Side-chain swaps in an antibody Fv against a DAC domain-containing protein

The target is a DAC domain-containing protein from Gammaproteobacteria.

Target sequence: MFLNVVIDKVNKGLPIGFTGLGIILIDEEIGSLPVSPLLSEIGFQSKLSDAKKIVDFLFSISNVTDERHDGFHIVSQKKGLSKISQYFSPTIPQDFNGTVFDVGARYRTAQYGSLYENVTSVIVVSQKGQISVAKDGCVELIVE

Starting heavy (HC) and light (LC) variable domains, each numbered sequentially: VH: EVQLVESGGGLVKPGGSLKLSCAASGFSFSEKFMSWVRQTPEKRLEWVAMIYSSASKKYYPDSVKGRFTISRDNAKNTLYLQMSSLRSEDTAMYYCARLNVLSENNYWGQGTLVTVSA VL: DIQMTQSPASQSASLGESVTITCLASQTIGDLLAWYQQKPGKSPQLLIYAASKLGDGVPSRFSGSGSGTKFSFKISSLQAEDFVSYYCQQMNLKSITFGGGTKLEIK

The predicted pose of the binder on its target:
């Protein structure tokens, strides 16, 4: 359901200066996810629970000139938009020998982050509108 | 109730082949990475294969690479291990398992015995 | 590949005592570690996940600690049913490695 709204938004055209975005989709509560805010959260309170409104908002802040574009945003399937602009720091073991580091820190973070029990999936939208979904450690390209 | 039920074990001669199956129920099998783990007569636990939900990504340790092939049928909730060029050191109890160290939801079957003997 | 060195390989102890089992990883693995108990004739069962979190229904006398490369598993106030085998497990996205196991025997 929520993924389809993201796909529809990309298909209708990316905003000018789109930076891409990362979305951690959880079932209900954040719990003990390895996240920490990149920006002050004083006064932040989101009441967005409609998927289209959430996606429209997240795309609107995904611009290099908006400080809120950075990091991962957390969306609860049951409670709506929970946090924005989070540093997502799941454990990523070193795979130094025999492995070249992948091109995006965002994708490696999504893969390992999707192993956490309360994470349903992690959605990554590239600057060019490619959509990848990480679920249970596996990343699949959904669009493009 | 989660269940993993292995089958297909038995006695086989060195150089032979065997295909193991694992019937899964009680969880979203098609969305989970799955593994085969064996336990040797010396009681060592050895991972022998893993496969992701899409079945496109499969990984093996060097000890079985090229001889063992993991596969899955998500429509039938079934995991497979095709073993070939079997050696005496492959003698073990083979477990179908869901093993995510960041989750309490880890599941093991009861195992199927493979004996490789002349 | 990551090597896991589990020690001791065997340990004798009496009822009511405490024991500690150690796993050392050959490189840092953060909290990507689990501990299993295996009773004779049974498959392994999860006790500890994410290095330190207790599995559902697992008695509080079991605990895990550590991060990075050195991990400890402790059983406080040993019960008769605890004299079985224990294994640590690590993973990354491409491999899984188990410790060599520890057999706990009653004195």
């Amino acid at each position: 359901m929520f993924l389809n709204v993201v796909i529809d938004k990309v298909n209708k055209g990316l905003p000018i200066g789109f930076t891409g975005l990362g979305i951690i989709l959880i079932d209900e509560e954040i719990g003990s996810l390895p996240v920490s805010p990149l920006l002050s959260e004083i006064g932040f309170q989101s009441k967005l629970s409609d998927a289209k409104k959430i996606v429209d908002f997240l795309f609107s802040i995904s611009n290099v000139t908006d400080e809120r574009h950075d990091g991962f945003h957390i969306v609860s399937q049951k409670k709506g938009l929970s946090k924005i602009s989070q540093y997502f720091s799941p454990t990523i073991p070193q795979d130094f020998n025999g492995t070249v580091f992948d091109v995006g820190a965002r994708y490696r973070t999504a893969q390992y982050g999707s192993l956490y029990e309360n994470v349903t999936s992690v959605i990554v939208v590239s600057q060019k509108g490619q959509i990848s979904v990480a679920k249970d450690g596996c990343v699949e390209l959904i669009v493009e | 109730e989660v269940q993993l039920v292995e089958s297909g074990g038995g006695l086989v001669k060195p150089g032979g082949s065997l295909k193991l199956s694992c019937a899964a129920s009680g969880f979203s099998f098609s969305e989970k990475f799955m593994s085969w783990v064996r336990q040797t007569p010396e009681k060592r636990l050895e991972w022998v294969a893993m496969i992701y939900s899409s079945a496109s990504k499969k990984y093996y340790p060097d000890s079985v690479k090229g001889r063992f092939t993991i596969s899955r049928d998500n429509a039938k909730n079934t995991l497979y291990l095709q073993m070939s060029s079997l050696r005496s050191e492959d003698t073990a109890m083979y477990y179908c398992a869901r093993l995510n160290v960041l989750s309490e939801n880890n599941y093991w079957g009861q195992g199927t015995l493979v004996t490789v003997s002349a | 590949d990551i090597q896991m060195t589990q020690s001791p390989a065997s340990q004798s102890a009496s009822l009511g005592e405490s024991v500690t089992i150690t796993c050392l990883a050959s490189q840092t693995i953060g909290d990507l570690l689990a501990w299993y108990q295996q009773k004779p004739g049974k498959s392994p069962q999860l006790l500890i996940y994410a290095a330190s979190k207790l599995g559902d229904g697992v008695p509080s006398r079991f605990s895990g600690s550590g991060s990075g490369t050195k991990f400890s598993f402790k059983i406080s106030s040993l019960q008769a049913e605890d004299f079985v085998s224990y294994y640590c497990q690590q993973m990354n996205l491409k491999s899984i490695t188990f410790g060599g196991g520890t057999k706990l025997e009653i004195k």

Every structure and change in binding here is predicted, not measured.

1. Q: Weaker or stronger: the binder with HC R98F/LC D31G? A: Much weaker, by prediction. In the starting design, HC Arg98 of CDR-H3 forms a salt bridge with target Asp136, while LC Asp31 of CDR-L1 only grazes target Thr91 and Tyr116. The candidate cannot be placed reliably on the target. Phenylalanine cannot pair with a carboxylate, which is a likely cause, though the swaps are not separated. The starting design stays.

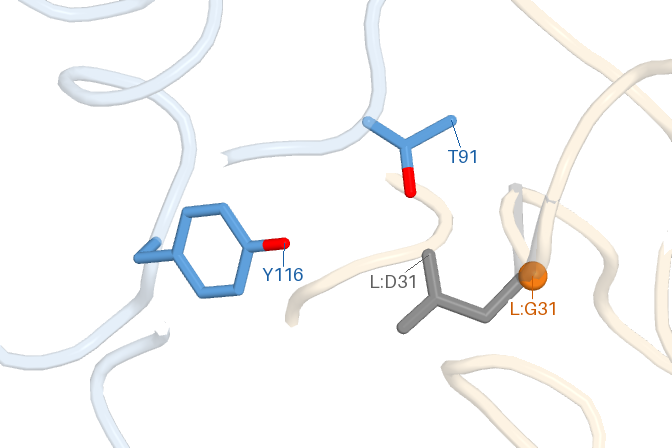
LC D31G beside target Thr91 and Tyr116, overlaid on the earlier design's pose, with the old side chain gray, the new one orange and target residues blue. In every panel, a dashed line is a polar contact in that particular model; the text follows the consensus of the predictions, so the two can differ.

2. Q: Does HC S54N improve binding, or is it a liability? A: Neither; it is predicted to be about neutral. HC Ser54 in CDR-H2 hydrogen-bonds to target Glu140, and asparagine keeps that bond while adding some packing. Elsewhere, HC Glu31 gains a salt bridge with target Lys135 and HC Glu104 a backbone hydrogen bond to target Glu117. These additions bring no clear benefit, and the swap is not kept.

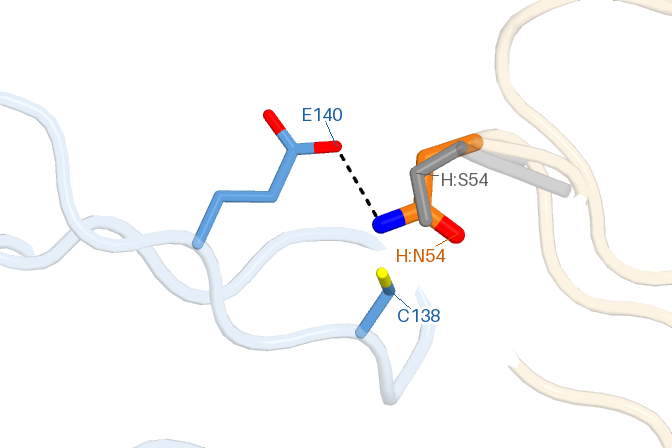
HC S54N with target Cys138 and Glu140.

3. Q: Is HC N100W/HC S103R/LC L93M a gain or a loss for binding? A: Seemingly a large loss in the model. In CDR-H3, HC Asn100 lies against target Leu115 and hydrogen-bonds to its backbone, while HC Ser103 brushes target Glu117. LC Leu93 in CDR-L3 nestles among target Gln111, Tyr112, Leu115 and Gly137, with a backbone hydrogen bond to Tyr112. No dependable binding mode survives. Tryptophan may crowd Leu115, or methionine may fit less snugly than branched leucine. All three swaps are dropped.

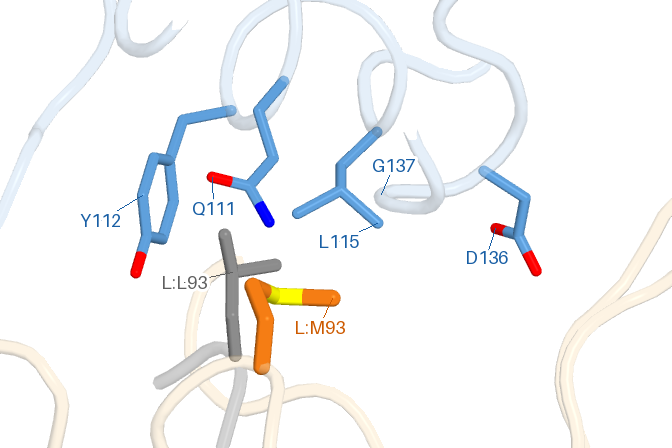
LC L93M with target Gln111, Tyr112, Leu115, Asp136 and Gly137.

4. Q: Predict the consequence of HC N100A/LC D31W for target engagement. A: Probably far weaker engagement. Alanine lacks the amide that lets HC Asn100 bond to the target's Leu115 backbone, and tryptophan adds a bulky ring near target Thr91 and Tyr116. Either could be responsible, and the modelled complex is too uncertain to show new contacts. Neither swap is kept.

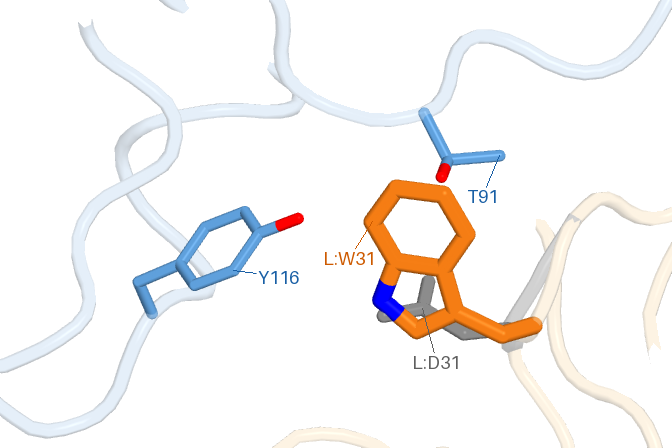
LC D31W beside target Thr91 and Tyr116, overlaid on the earlier design's pose.

5. Q: Does LC N92T push affinity up or down? A: Up, in the prediction. This CDR-L3 position rests against target Pro93 both before and after. Elsewhere, HC Glu31 gains a salt bridge with target Lys135, and LC Gln27 settles against target Gln94. Threonine's methyl group may suit the proline ring, or its branching may steady the loop; the contacts do not decide this. The candidate becomes the best design so far.

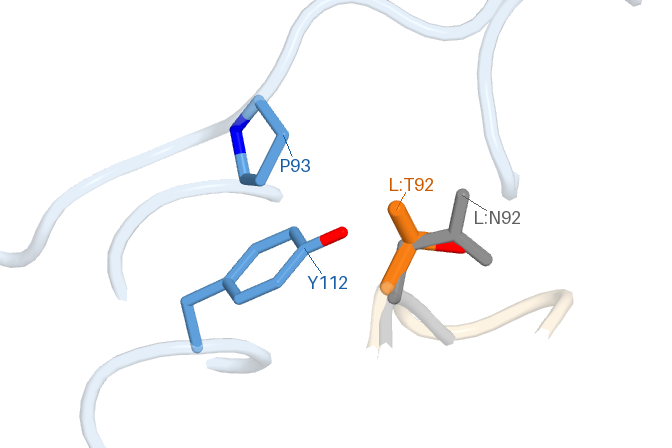
LC N92T with target Pro93 and Tyr112.

6. Q: How would HC E31Q/HC S103T change engagement with the target? A: They leave predicted engagement about unchanged. In CDR-H1, uncharged HC Gln31 gives up the salt bridge with target Lys135 and only skims it and Asp136. HC Ser103, which now hydrogen-bonds to target Glu117, trades that bond for packing as threonine. Both polar contacts look dispensable, unless the swaps offset each other. Neither is carried forward.

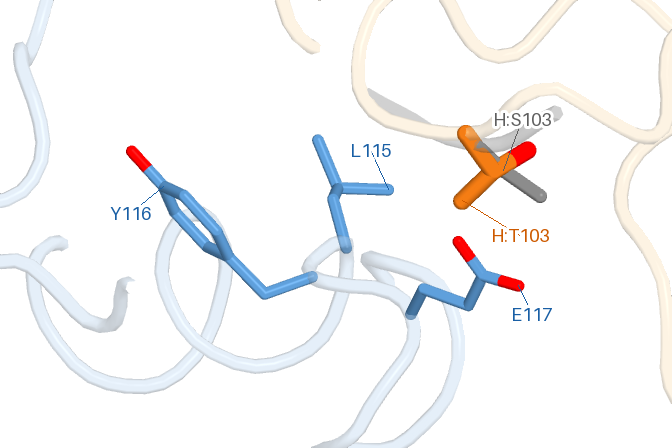
HC S103T with target Leu115, Tyr116 and Glu117.

7. Q: Weaker or stronger: the binder with HC N105R? A: Neither, by prediction. HC Asn105 in CDR-H3 hydrogen-bonds to target Glu117, and arginine turns this into a salt bridge. The charges match, but the cost of pulling them from water and ordering a long side chain may cancel the reward. The best design so far stands.

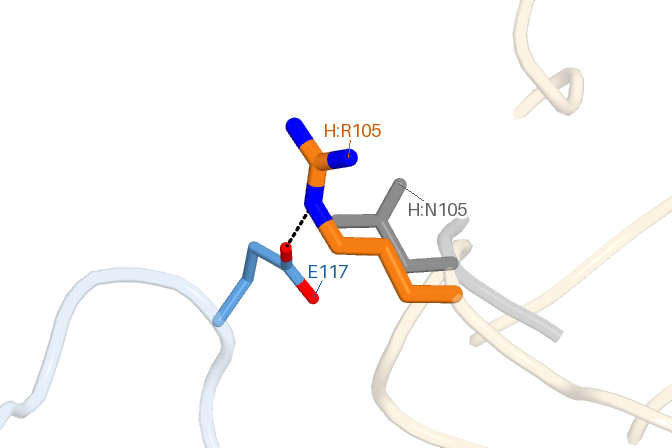
HC N105R with target Glu117.

8. Q: Does HC N105F/LC D31N improve binding, or is it a liability? A: It is a serious predicted liability. Phenylalanine cannot keep the hydrogen bond from HC Asn105 to target Glu117, and LC Asn31 removes a charge near target Thr91 and Tyr116. The model finds no trustworthy placement, and both swaps are discarded. Every candidate that changes LC Asp31 has fared badly, but always alongside an HC swap, so its own role remains unclear.

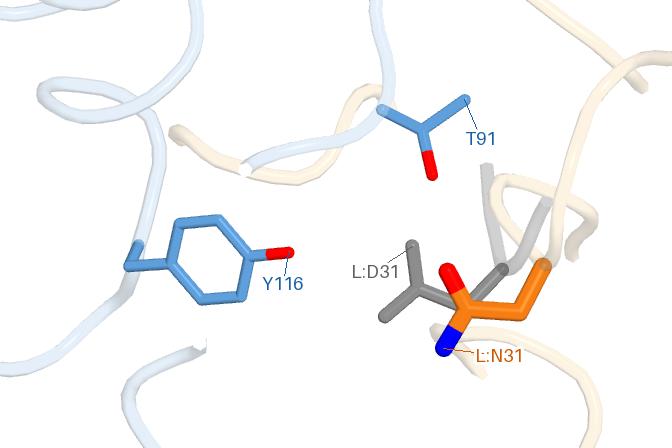
LC D31N beside target Thr91 and Tyr116, overlaid on the earlier design's pose.

9. Q: Is HC R98M a gain or a loss for binding? A: Seemingly a large loss in the model. Methionine is long but uncharged, and it makes no lasting target contact where arginine paired with target Asp136. HC Lys32 takes over the salt bridge, but HC Phe33 loses its packing and backbone hydrogen bond to Asp136, gaining contact with target Gly137. LC Gln27 also loses its bond to the target's Gln94 backbone. This lone swap suggests that Arg98 positions the wider interface in a way a nearby lysine cannot. Arginine stays.

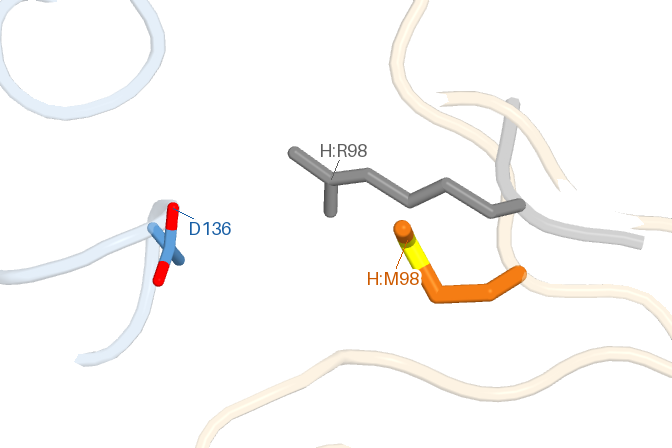
HC R98M with target Asp136.

10. Q: Predict the consequence of HC R98H/HC N100L/LC M91L for target engagement. A: Probably far weaker engagement. Histidine is shorter than arginine and mostly uncharged, a poor partner for target Asp136. HC Leu100 has no side-chain amide for the target's Leu115 backbone, and LC Leu91 reshapes a CDR-L3 side chain that lay against Leu115. No credible complex emerges. Losing Arg98 might suffice, so little can be concluded about the other swaps. None is kept.

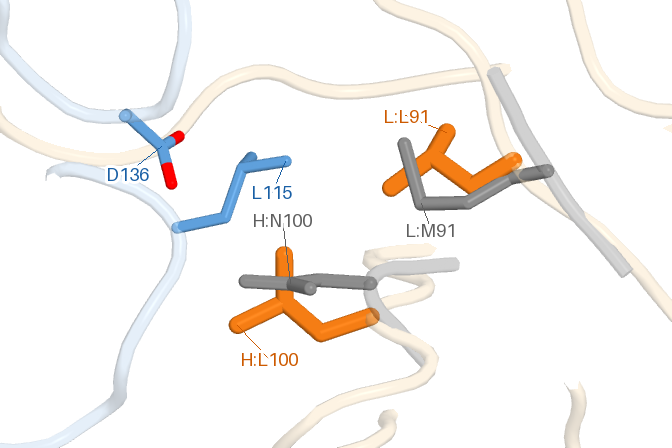
HC N100L and LC M91L with target Leu115 and Asp136.

11. Q: Does LC Q27F/LC G30L push affinity up or down? A: Sharply down, in the prediction. In CDR-L1, LC Gln27 touches target Gln94 and hydrogen-bonds to its backbone, whereas phenylalanine finds no steady partner. LC Gly30 only grazed target Thr91; leucine reaches target Pro90. Meanwhile, LC Leu32 and Thr92 lose target Pro93, and HC Glu31 loses target Lys135. The lost bond or added bulk may unseat the light chain from this loop. Both swaps are dropped.

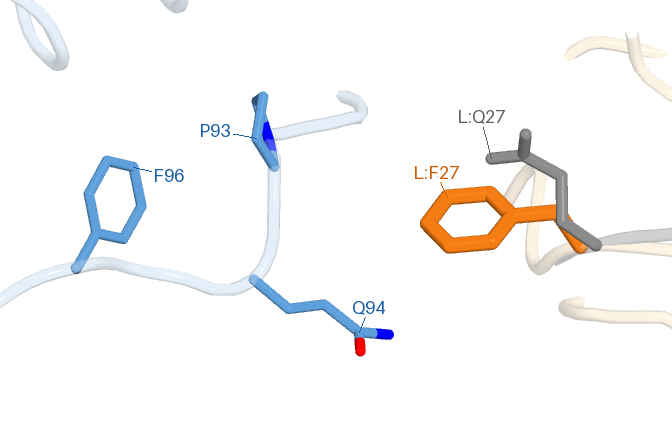
LC Q27F with target Pro93, Gln94 and Phe96.

12. Q: How would HC S54N/HC A55P change engagement with the target? A: They strengthen predicted engagement. In the best design so far, HC Ser54 makes only faint contact with target Cys138 and Glu140; asparagine hydrogen-bonds to Glu140 and lies against it. HC position 55 has no stable target contact before or after, but proline may stiffen CDR-H2. S54N alone was neutral, though before LC N92T was present, so the credit stays with the pair. Both are carried forward.

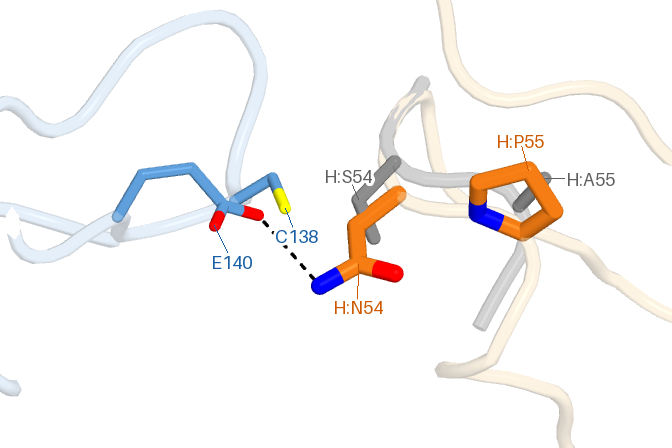
HC S54N and HC A55P with target Cys138 and Glu140.

13. Q: Weaker or stronger: the binder with HC K32Y? A: Much weaker, by prediction. Lysine and tyrosine alike only brush target Asp136 from CDR-H1. Yet the binder shifts, breaking the salt bridge from HC Arg98 to Asp136 and the bond from LC Gln27 to the target's Gln94 backbone. Lysine's charge or slim shape may support the arrangement around Asp136 despite its slight contact. Lysine stays.

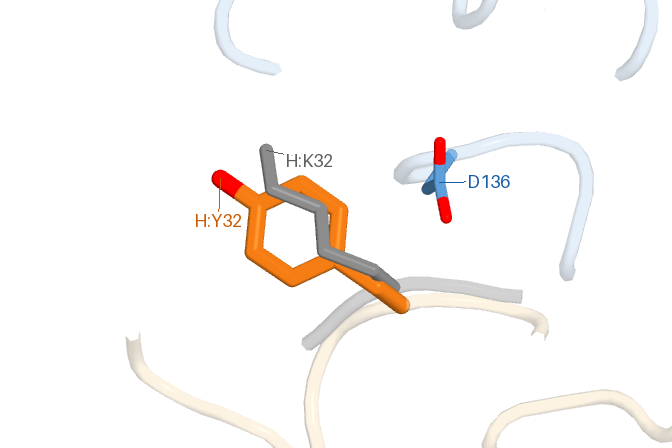
HC K32Y with target Asp136.

14. Q: Does HC K32R/HC Y52L/LC L32N improve binding, or is it a liability? A: It is a serious predicted liability. HC Arg32 preserves the positive charge near target Asp136. However, HC Leu52 removes the CDR-H2 ring that covered target Gly137 and Cys138, and polar LC Asn32 replaces a leucine resting on target Thr91, Pro93 and Tyr112. The candidate has no reliable placement. Lost packing is a plausible cause, but no swap is isolated, and none is kept.

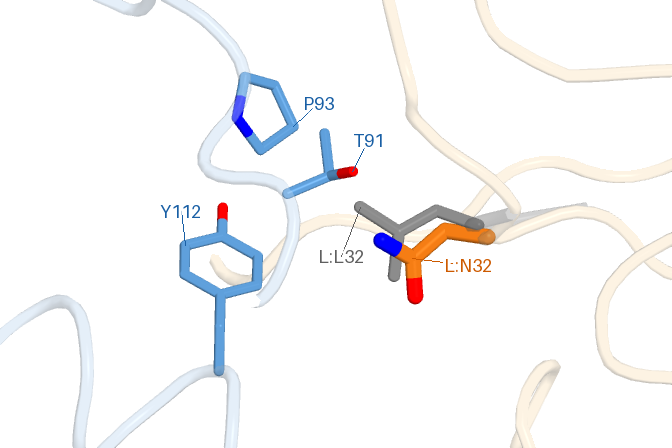
LC L32N beside target Thr91, Pro93 and Tyr112, overlaid on the earlier design's pose.

15. Q: Is HC Y59F/HC E104R/HC N105R a gain or a loss for binding? A: Seemingly a gain in the model. HC Glu104 held a like charge close to target Glu117; arginine keeps the backbone hydrogen bond and adds packing and a salt bridge. HC Arg105 also pairs with Glu117, which asparagine now hardly reached. In CDR-H2, HC Phe59 meets target Thr99 where tyrosine had no steady contact, while LC Leu32 loses target Thr91. N105R alone was neutral earlier, so turning repulsion into attraction at 104 is an appealing but unisolated explanation. All three swaps are kept.

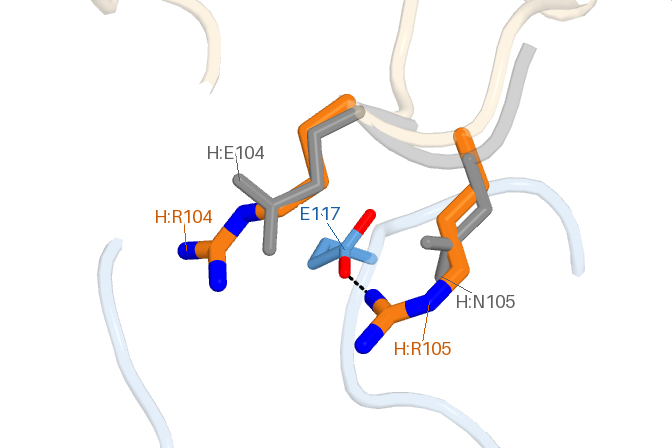
HC E104R and HC N105R with target Glu117.

The best design overall is candidate 15, carrying HC S54N/A55P/Y59F/E104R/N105R and LC N92T, with far better predicted binding than the start: VH: EVQLVESGGGLVKPGGSLKLSCAASGFSFSEKFMSWVRQTPEKRLEWVAMIYSNPSKKFYPDSVKGRFTISRDNAKNTLYLQMSSLRSEDTAMYYCARLNVLSRRNYWGQGTLVTVSA VL: DIQMTQSPASQSASLGESVTITCLASQTIGDLLAWYQQKPGKSPQLLIYAASKLGDGVPSRFSGSGSGTKFSFKISSLQAEDFVSYYCQQMTLKSITFGGGTKLEIK

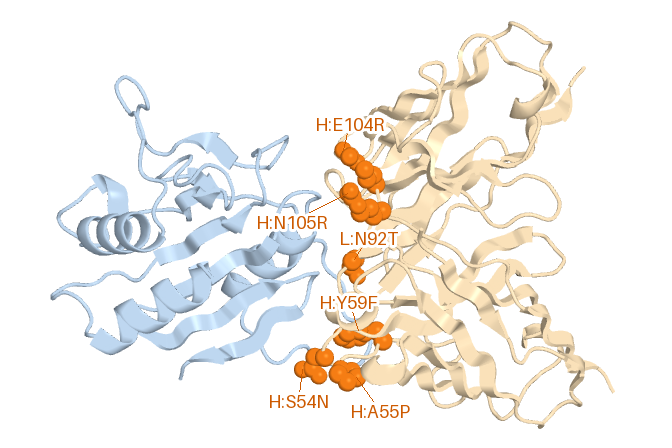
The whole final complex, with the target pale blue, the binder pale orange and side chains that differ from the start as orange spheres.

What does this target want from a binder? The predictions most clearly favor HC Arg98 opposite target Asp136, with HC Lys32 nearby. They also favor positive charge at HC 104 and 105 facing target Glu117, introduced together with HC Phe59 against target Thr99. Threonine is preferred to asparagine at LC 92 beside target Pro93, and HC Asn54 with Pro55 suits the region around target Glu140.

The favored designs keep hydrophobic side chains over the target's helix and neighboring loops: HC Phe33, HC Leu102 and LC Met91 on Leu115, LC Leu32 and Leu93 on Tyr112, and HC Tyr52 on Gly137 and Cys138. They also keep the amides of HC Asn100 and LC Gln27, which bond to the target backbone at Leu115 and Gln94. Evidence for these positions comes only from combined swaps or modelled contacts.

The predictions argue against removing the charge at HC 98 or placing tyrosine at HC 32 and, less firmly, against replacing hydrogen-bonding side chains with bulky hydrophobic ones. An added contact or salt bridge does not by itself ensure better predicted binding.